Biochemist: The target is an ArsR family transcriptional regulator from Ligilactobacillus, and the binder is a nanobody.

Target sequence: METNKITADEARHAQQIFKALSNPARMQLLYALEKGEQNVSLLAEQLQLEQSVVSHQLATLKKIHLVASERVGKQVFYRLDDRHVLTILDSVMEHVKHLE

Starting nanobody: QVQLVESGGALVQPGGSLRLSCAASGFTLRDYDMRWYRQAPGKEREWVAAITAGNGQTTYEDSVKGRFTISRDDARNTVYLQMNSLKPEDTAVYYCAARAAYPDRYRSAADDKWHWGQGTQVTVSS

This is the structural model for those sequences.
């Protein structure tokens, strides 16, 4: 057995990404950040979620480097850290549109 | 190359109004997060307001909410800070800052940095 399509490390990292993307609130948060940084309160208002729920989901995304954060005064701003995540989501959403 | 030039700083009386402009070149404002900062003598630079790339959502530091308005004119590639009900504690050099809003796999650390203007002086005094 000379080659595998993916390594064990690649499979682990891919699994982390798919787990992160499998949550509707996290998908919505990633799309909400597509056009620029947002603080937690604006994201919560936009998605009609509790700020604590939004903070928790953003912390999950930050752990695997899909988003980054910056404290600015009393606020924390989030932004995308990896634009490829939206390319992945767009492919899934395009496929969903073709389902009958 | 990214360039930011602030203008409009002046001496005003307490309670007065002033509009700052930040003319941008070398990039399209819709693609950049924009912020205003200020630095009073002997103090650290502090954030004042932000306007998000794309949809233009705005956020303000607590002490300026209701008095300051950040806006942008994409056609003129210019960001504004309208300052009303000015107080002596608003005295500072005001800086405009810009950073590209989305990551790119070709983006280097230099491409992810904040770009700053030279600042414009606002003085609120009787």
């Amino acid at each position: 057995m000379e080659t595998n399509k993916i390594t064990a490390d690649e499979a682990r990292h891919a699994q982390q990404i798919f787990k992160a993307l499998s949550n509707p609130a996290r998908m919505q948060l990633l799309y909400a950040l597509e056009k620029g940084e947002q603080n937690v309160s604006l994201l919560a208002e936009q998605l009609q979620l509790e700020q604590s729920v939004v903070s928790h989901q953003l912390a999950t995304l930050k752990k695997i480097h899909l988003v980054a954060s910056e404290r600015v005064g009393k606020q924390v701003f989030y932004r995308l850290d990896d634009r490829h995540v939206l390319t992945i989501l767009d492919s899934v959403m395009e496929h969903v549109k073709h389902l009958e | 190359q990214v360039q930011l030039v602030e203008s409009g700083g002046a001496l005003v009386q307490p309670g007065g109004s002033l509009r700052l402009s930040c003319a941008a070149s070398g990039f399209t404002l819709r693609d950049y997060d924009m912020r205003w900062y200020r630095q009073a003598p002997g103090k650290e630079r502090e954030w004042v307001a932000a306007i998000t790339a794309g949809n233009g959502q705005t956020t303000y530091e607590d002490s300026v909410k209701g008095r300051f308005t950040i806006s942008r004119d994409d056609a003129r590639n210019t960001v504004y800070l309208q300052m009303n009900s000015l107080k002596p504690e608003d005295t500072a050099v005001y800086y405009c800052a810009a950073r590209a809003a989305y990551p790119d796999r070709y983006r280097s650390a230099a491409d992810d940095k904040w770009h700053w203007g030279q600042g414009t002086q606002v003085t609120v005094s009787s």

Where is the site?

Structural biologist: It spans the target's loop around Glu37, strands bearing Glu70, Phe77 and Arg79, and the stretch from Asp81 to His84. Numbering is sequential along each chain, not an antibody scheme. All structures and binding effects here are computed predictions, not measurements.

Biochemist: Is the nanobody mutant with glycine 54 to tyrosine, alanine 100 to glutamate and proline 103 to glutamate a gain-of-binding variant?

Structural biologist: No, it loses predicted binding heavily. No reliable pose emerges, so contacts can't explain it. Pro103 normally rests against target Leu80, Asp81 and Asp82, where a glutamate might be repelled.

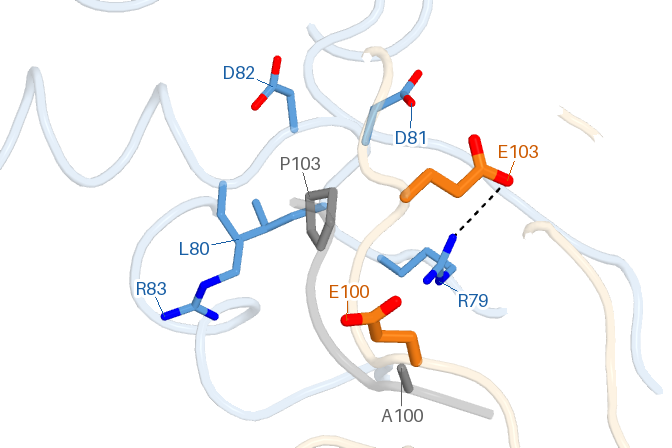
Proline 103 to glutamate and alanine 100 to glutamate near target Arg79, Asp81 and Asp82, with old side chains gray, new ones orange and target residues blue. In every panel, a dashed line is a polar contact in that particular model; the text counts only contacts that most of the models share.

Biochemist: Would glutamine 57 to phenylalanine with tyrosine 102 to isoleucine mature affinity?

Structural biologist: Yes, predicted affinity improves, making this the best design so far. Gln57 only grazes target Gln38 and Leu42, whereas Phe57 packs against them. Ile102 keeps the tyrosine's contact with target Arg83 and adds Glu34 and Leu80. Either swap may help by burying nonpolar surface.

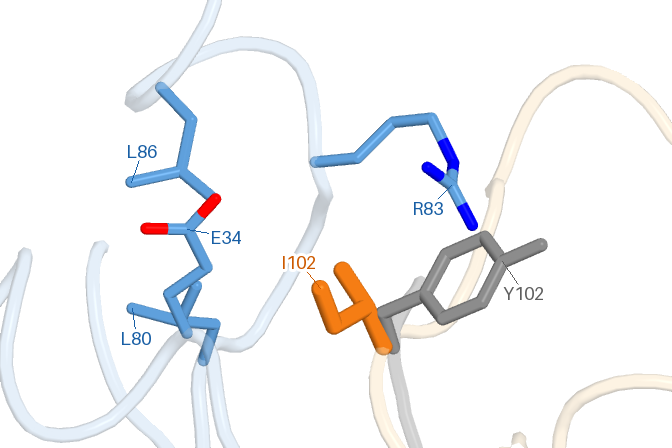
Tyrosine 102 to isoleucine, with target Glu34, Leu80, Arg83 and Leu86.

Biochemist: Building on that design, does arginine 35 to threonine with glycine 54 to glutamine give a tighter or looser binder?

Structural biologist: Far looser in the prediction, with no dependable pose. Arg35, in CDR1, forms salt bridges with target Glu37 and Glu70, which a short, neutral threonine cannot reproduce.

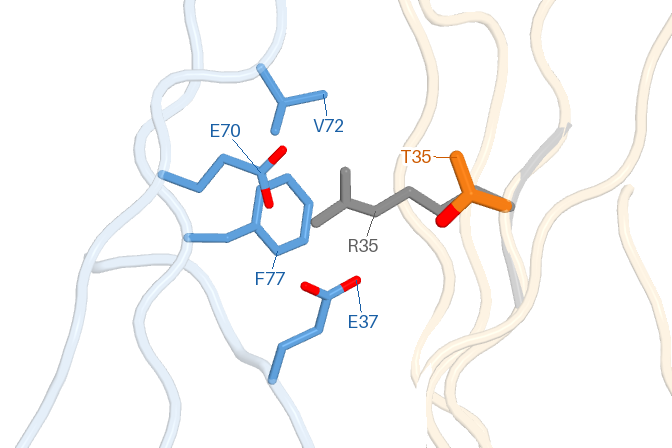
Arginine 35 to threonine, laid onto the earlier pose, with target Glu37 and Glu70.

Biochemist: What would you expect from threonine 52 to asparagine with glycine 54 to arginine?

Structural biologist: Expect stronger binding, so both swaps carry forward. Asn52 keeps the threonine's hydrogen bond to the target's Glu37 backbone and now packs against that residue too. Arg54 retains the glycine's backbone hydrogen bond with target Lys35 and adds packing there. The gain plausibly reflects a closer fit around this loop.

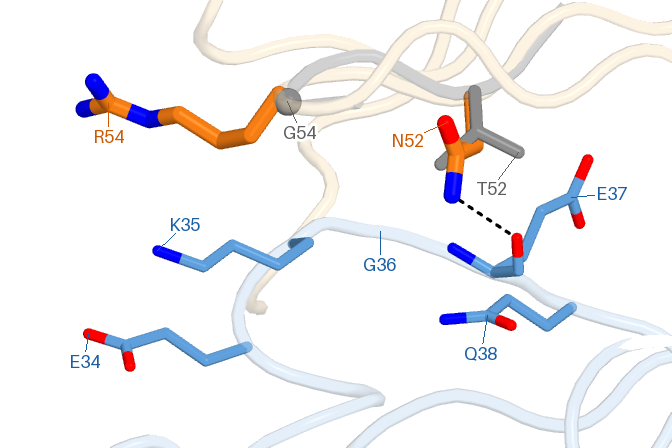
Threonine 52 to asparagine and glycine 54 to arginine, with target Lys35, Gly36 and Glu37.

Biochemist: Does arginine 35 to leucine with alanine 53 to histidine gain binding?

Structural biologist: No, predicted binding falls sharply, and the mutant can't be placed with confidence. Leucine has no charge to pair with target Glu37 and Glu70. Histidine might also disturb Ala53's backbone hydrogen bond with target Lys35.

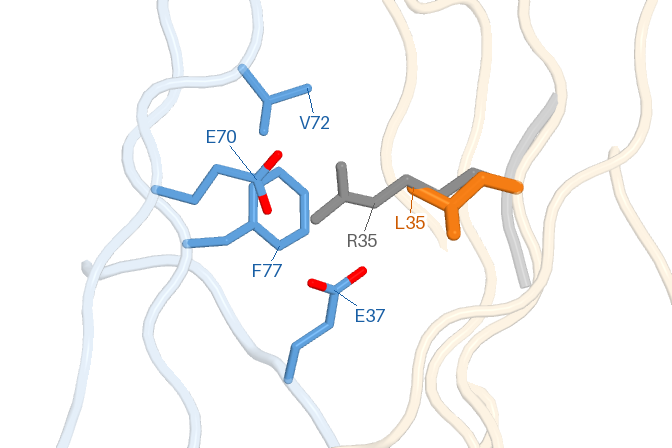
Arginine 35 to leucine, laid onto the earlier pose, with target Glu37 and Glu70.

Biochemist: Are threonine 58 to methionine, threonine 59 to arginine and arginine 105 to lysine together affinity-maturing?

Structural biologist: No, they severely erode predicted affinity. Met58 loses the threonine's faint touch on target Leu42. Arg59 keeps target Phe77 and reaches Leu42, while the binder's Phe57 loses target Gln38. Lys105 preserves the salt bridge to target Asp81. Crowding in CDR2 is possible, but the contacts don't explain so large a drop.

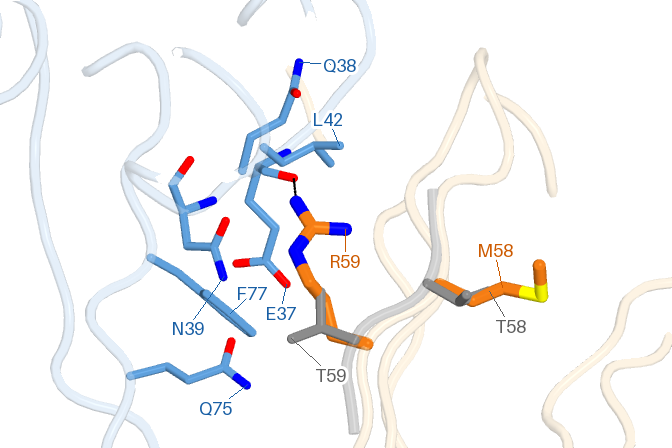
Threonine 59 to arginine and threonine 58 to methionine, with target Gln38, Leu42 and Phe77.

Biochemist: Is binding tighter or looser with aspartate 33 to serine, phenylalanine 57 to tyrosine and alanine 101 to serine?

Structural biologist: Much looser, as modelled. Despite their like charges, Asp33 hydrogen-bonds to the backbone of target Glu37. Ser33 gives up that bond and the packing against target Gly36. Tyr57 loses target Gln38, and position 101 remains marginal. Relieving charge repulsion apparently doesn't offset the combined losses.

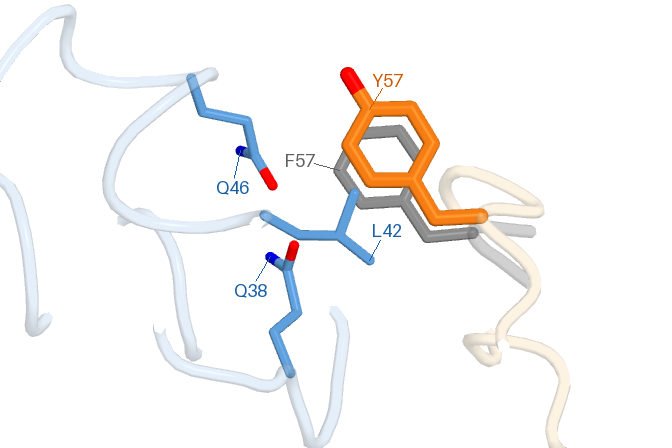
Phenylalanine 57 to tyrosine, with target Gln38, Leu42 and Gln46.

Biochemist: What should I expect from arginine 35 to glutamine with phenylalanine 57 to tyrosine?

Structural biologist: Expect far weaker binding, with no trustworthy pose. Glutamine can donate hydrogen bonds but cannot replace Arg35's salt bridges to target Glu37 and Glu70. That suggests charge matters, although the tyrosine may share the blame.

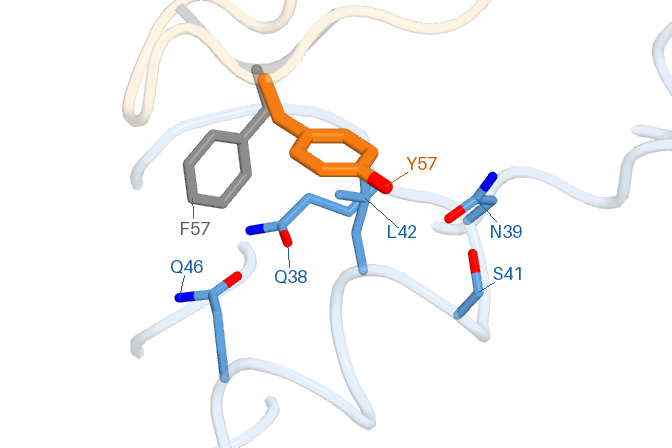
Phenylalanine 57 to tyrosine, laid onto the earlier pose, with target Gln38, Leu42 and Gln46.

Biochemist: Should asparagine 52 to glycine with arginine 99 to tyrosine count as a gain of binding?

Structural biologist: No, as a large predicted loss. Tyr99 still lies against target Arg79 but lacks the arginine's salt bridges to Glu37 and Glu70. Gly52 loses the hydrogen bond to the target's Glu37 backbone. Both swaps loosen the hold on that glutamate, which may explain the result.

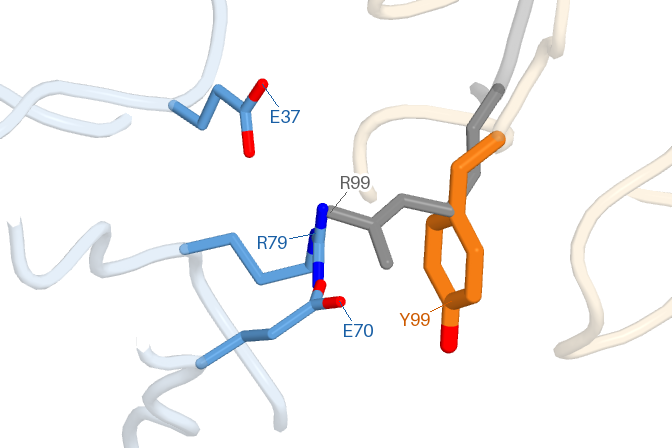
Arginine 99 to tyrosine, with target Glu37, Glu70 and Arg79.

Biochemist: Would asparagine 52 to glutamine with arginine 54 to glutamine mature affinity?

Structural biologist: No, computed affinity declines. Gln54 keeps the arginine's contacts with target Lys35, but Gln52 hydrogen-bonds to the target backbone at Gly36 instead of Glu37, and the binder's Phe57 loses target Gln38. Glutamine may be too long for position 52.

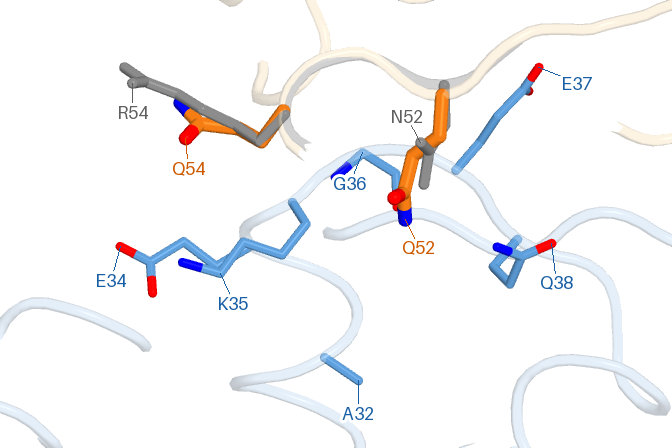
Asparagine 52 to glutamine and arginine 54 to glutamine, with target Lys35, Gly36 and Glu37.

Biochemist: Is the mutant with leucine 29 to phenylalanine, asparagine 55 to glycine and serine 108 to glycine tighter or looser?

Structural biologist: Tighter, by prediction, and it becomes the best design so far. Positions 29 and 108 make no consistent target contact before or after, and Gly55 gives up most of the asparagine's contact with target Lys35. Elsewhere, the binder's Phe57 gains target Glu37 and Asn39, and its Arg35 gains target Phe77, though its Trp47 loses target Gln75. The benefit looks indirect, perhaps from loops settling differently.

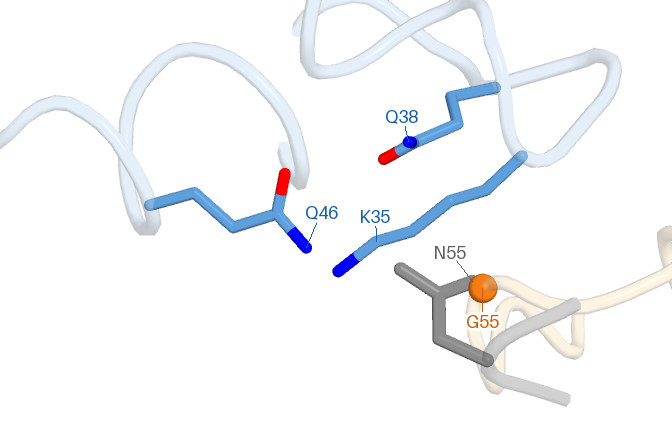
Asparagine 55 to glycine, with target Lys35, Gln38 and Gln46.

Biochemist: What would you expect on adding tyrosine 106 to phenylalanine and aspartate 112 to threonine?

Structural biologist: Expect roughly unchanged binding, so neither is kept. Phe106 meets target His84 as the tyrosine does. Thr112 loses the salt bridge to target Arg79, which gains a hydrogen bond with the binder's Ala100 backbone, possibly compensating.

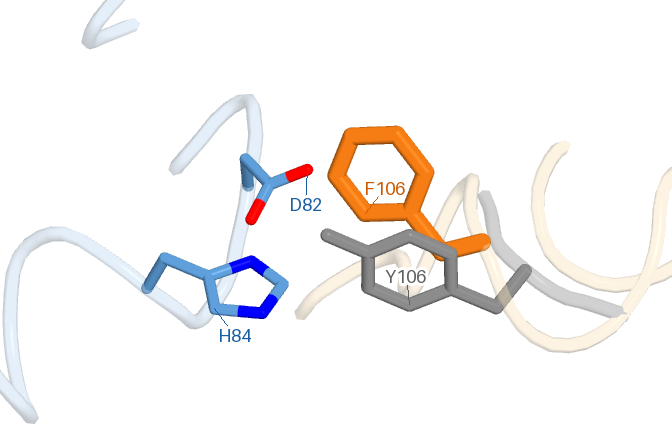
Tyrosine 106 to phenylalanine, with target Asp82 and His84.

Biochemist: Does phenylalanine 57 to methionine with tyrosine 106 to threonine gain binding?

Structural biologist: No, the predicted effect is neutral, and the best design so far stands. Phe57 touches target Glu37, Gln38, Asn39, Leu42 and Phe77, while Met57 keeps only Gln38. Thr106 lets go of target His84. The contacts don't explain why this costs so little.

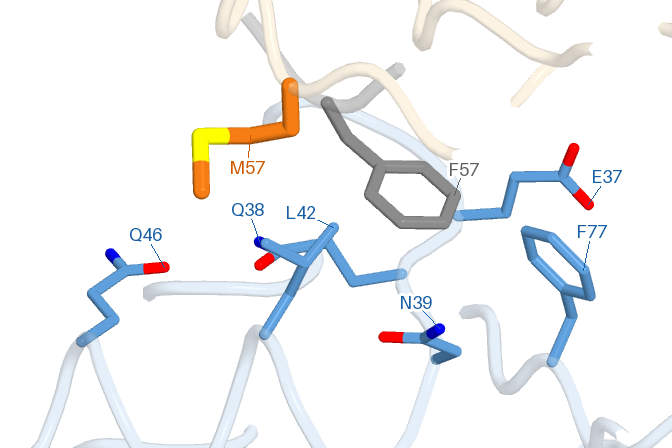
Phenylalanine 57 to methionine, with target Glu37, Gln38, Asn39, Leu42 and Phe77.

Biochemist: Is arginine 105 to phenylalanine with aspartate 112 to serine affinity-maturing?

Structural biologist: No, predicted affinity stays flat, and neither swap is retained. Phe105 trades the salt bridge and hydrogen bond with target Asp81 for packing against His84. Ser112 drops the bridge to target Arg79. These charge pairs appear replaceable.

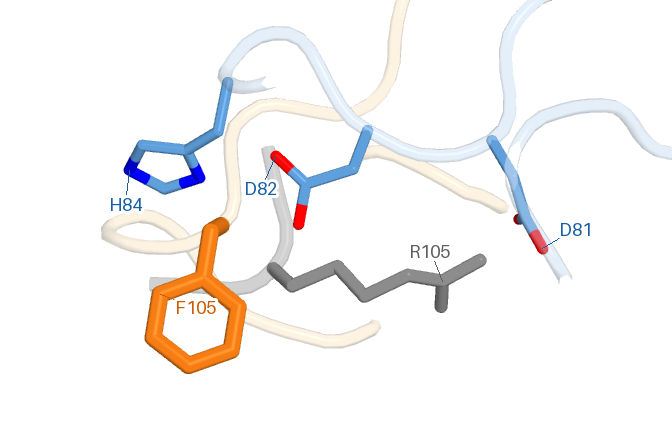
Arginine 105 to phenylalanine, with target Asp81, Asp82 and His84.

Biochemist: Do arginine 35 to asparagine, alanine 50 to leucine and phenylalanine 57 to glutamine make a tighter or looser binder?

Structural biologist: A far looser one is predicted. Asn35 loses the salt bridges to target Glu37 and Glu70. Leu50 keeps target Phe77 and adds Glu37, while Gln57 exchanges much of the ring's packing for hydrogen bonds to target Gln38 and Gln46. The new contacts seemingly can't repay what is lost.

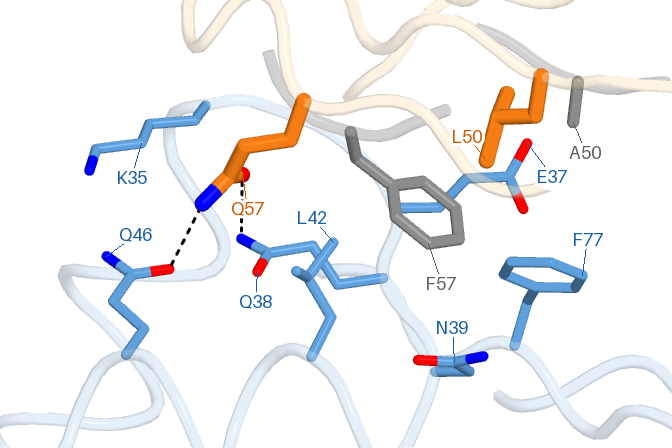
Phenylalanine 57 to glutamine and alanine 50 to leucine, with target Glu37, Gln38, Gln46 and Phe77.

Biochemist: What would you expect from alanine 50 to proline with alanine 53 to aspartate?

Structural biologist: Expect much weaker binding. Pro50 still meets target Phe77, and Asp53 hydrogen-bonds to the target backbone at Lys35 and Gly36, which the alanine merely brushes. However, the binder's Trp47 loses target Phe77, and its Arg54 loses the backbone bond with target Lys35. Proline may distort its strand, or another carboxylate may suit this acidic area poorly.

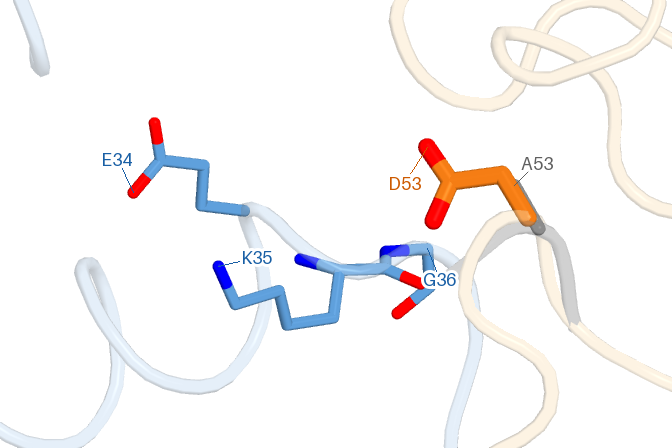
Alanine 53 to aspartate, with target Glu34, Lys35 and Gly36.

Biochemist: Is alanine 101 to leucine with arginine 105 to serine a gain-of-binding mutant?

Structural biologist: No, it loses predicted binding. Leu101, like the alanine, only skims the target. Ser105 gives up target Asp81 and, unlike phenylalanine there, finds no substitute contact. The binder's Phe57 also slips off target Glu37 and Asn39, so the cause is uncertain.

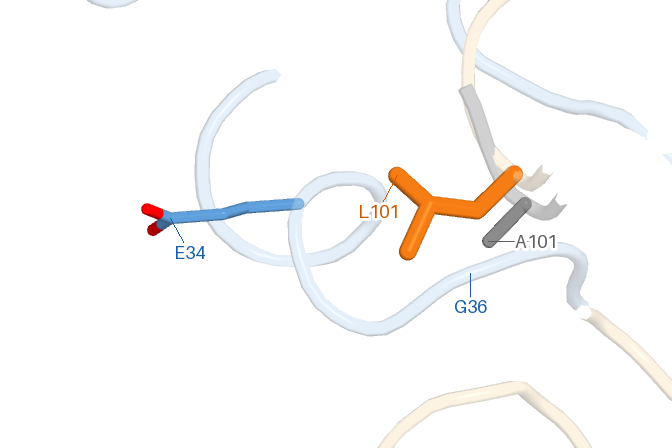
Alanine 101 to leucine, with target Glu34 and Gly36.

Biochemist: Which design is best overall?

Structural biologist: The nanobody that acquires Phe29, Asn52, Arg54, Gly55, Phe57, Ile102 and Gly108. It is predicted to bind far better than the start, with a confidently modelled interface.

Its sequence: QVQLVESGGALVQPGGSLRLSCAASGFTFRDYDMRWYRQAPGKEREWVAAINARGGFTTYEDSVKGRFTISRDDARNTVYLQMNSLKPEDTAVYYCAARAAIPDRYRGAADDKWHWGQGTQVTVSS

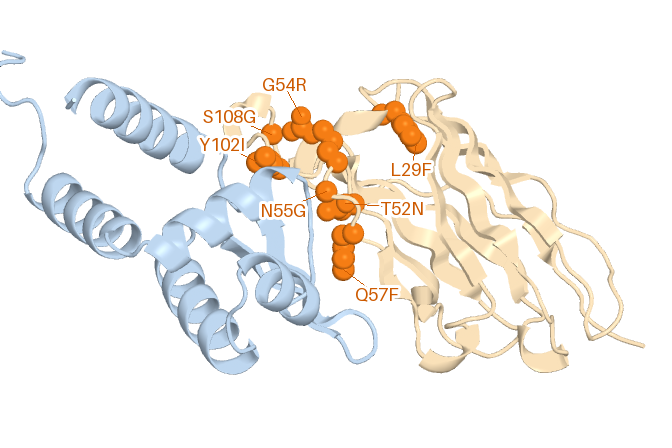
The whole final complex, target pale blue and binder pale orange, with side chains that differ from the start as orange spheres.

Biochemist: So what does this target want from a binder?

Structural biologist: The predictions favor arginines at binder positions 35 and 99, paired with target Glu37 and Glu70. Every mutant replacing either fares far worse, although no swap appears alone, so individual roles are inferred.

Along the target's Lys35 to Glu37, they favor hydrogen bonds to the backbone from the binder's Asp33, Asn52 and the main chain of Arg54, with a flexible glycine at 55. They also favor hydrophobic side chains at binder position 57, where methionine is tolerated in place of phenylalanine, and at 102, where isoleucine reaches target Leu80. The binder's Trp47, small Ala50 and Thr59 cover target Phe77.

Binder positions 106 and 112 look permissive, and 105 seems to accept either arginine or phenylalanine. The predictions argue against removing the central positive charges, adding acids at 53, 100 or 103, putting tyrosine or glutamine at 57, or replacing the compact residues at 50, 52 and 59 with bulkier ones.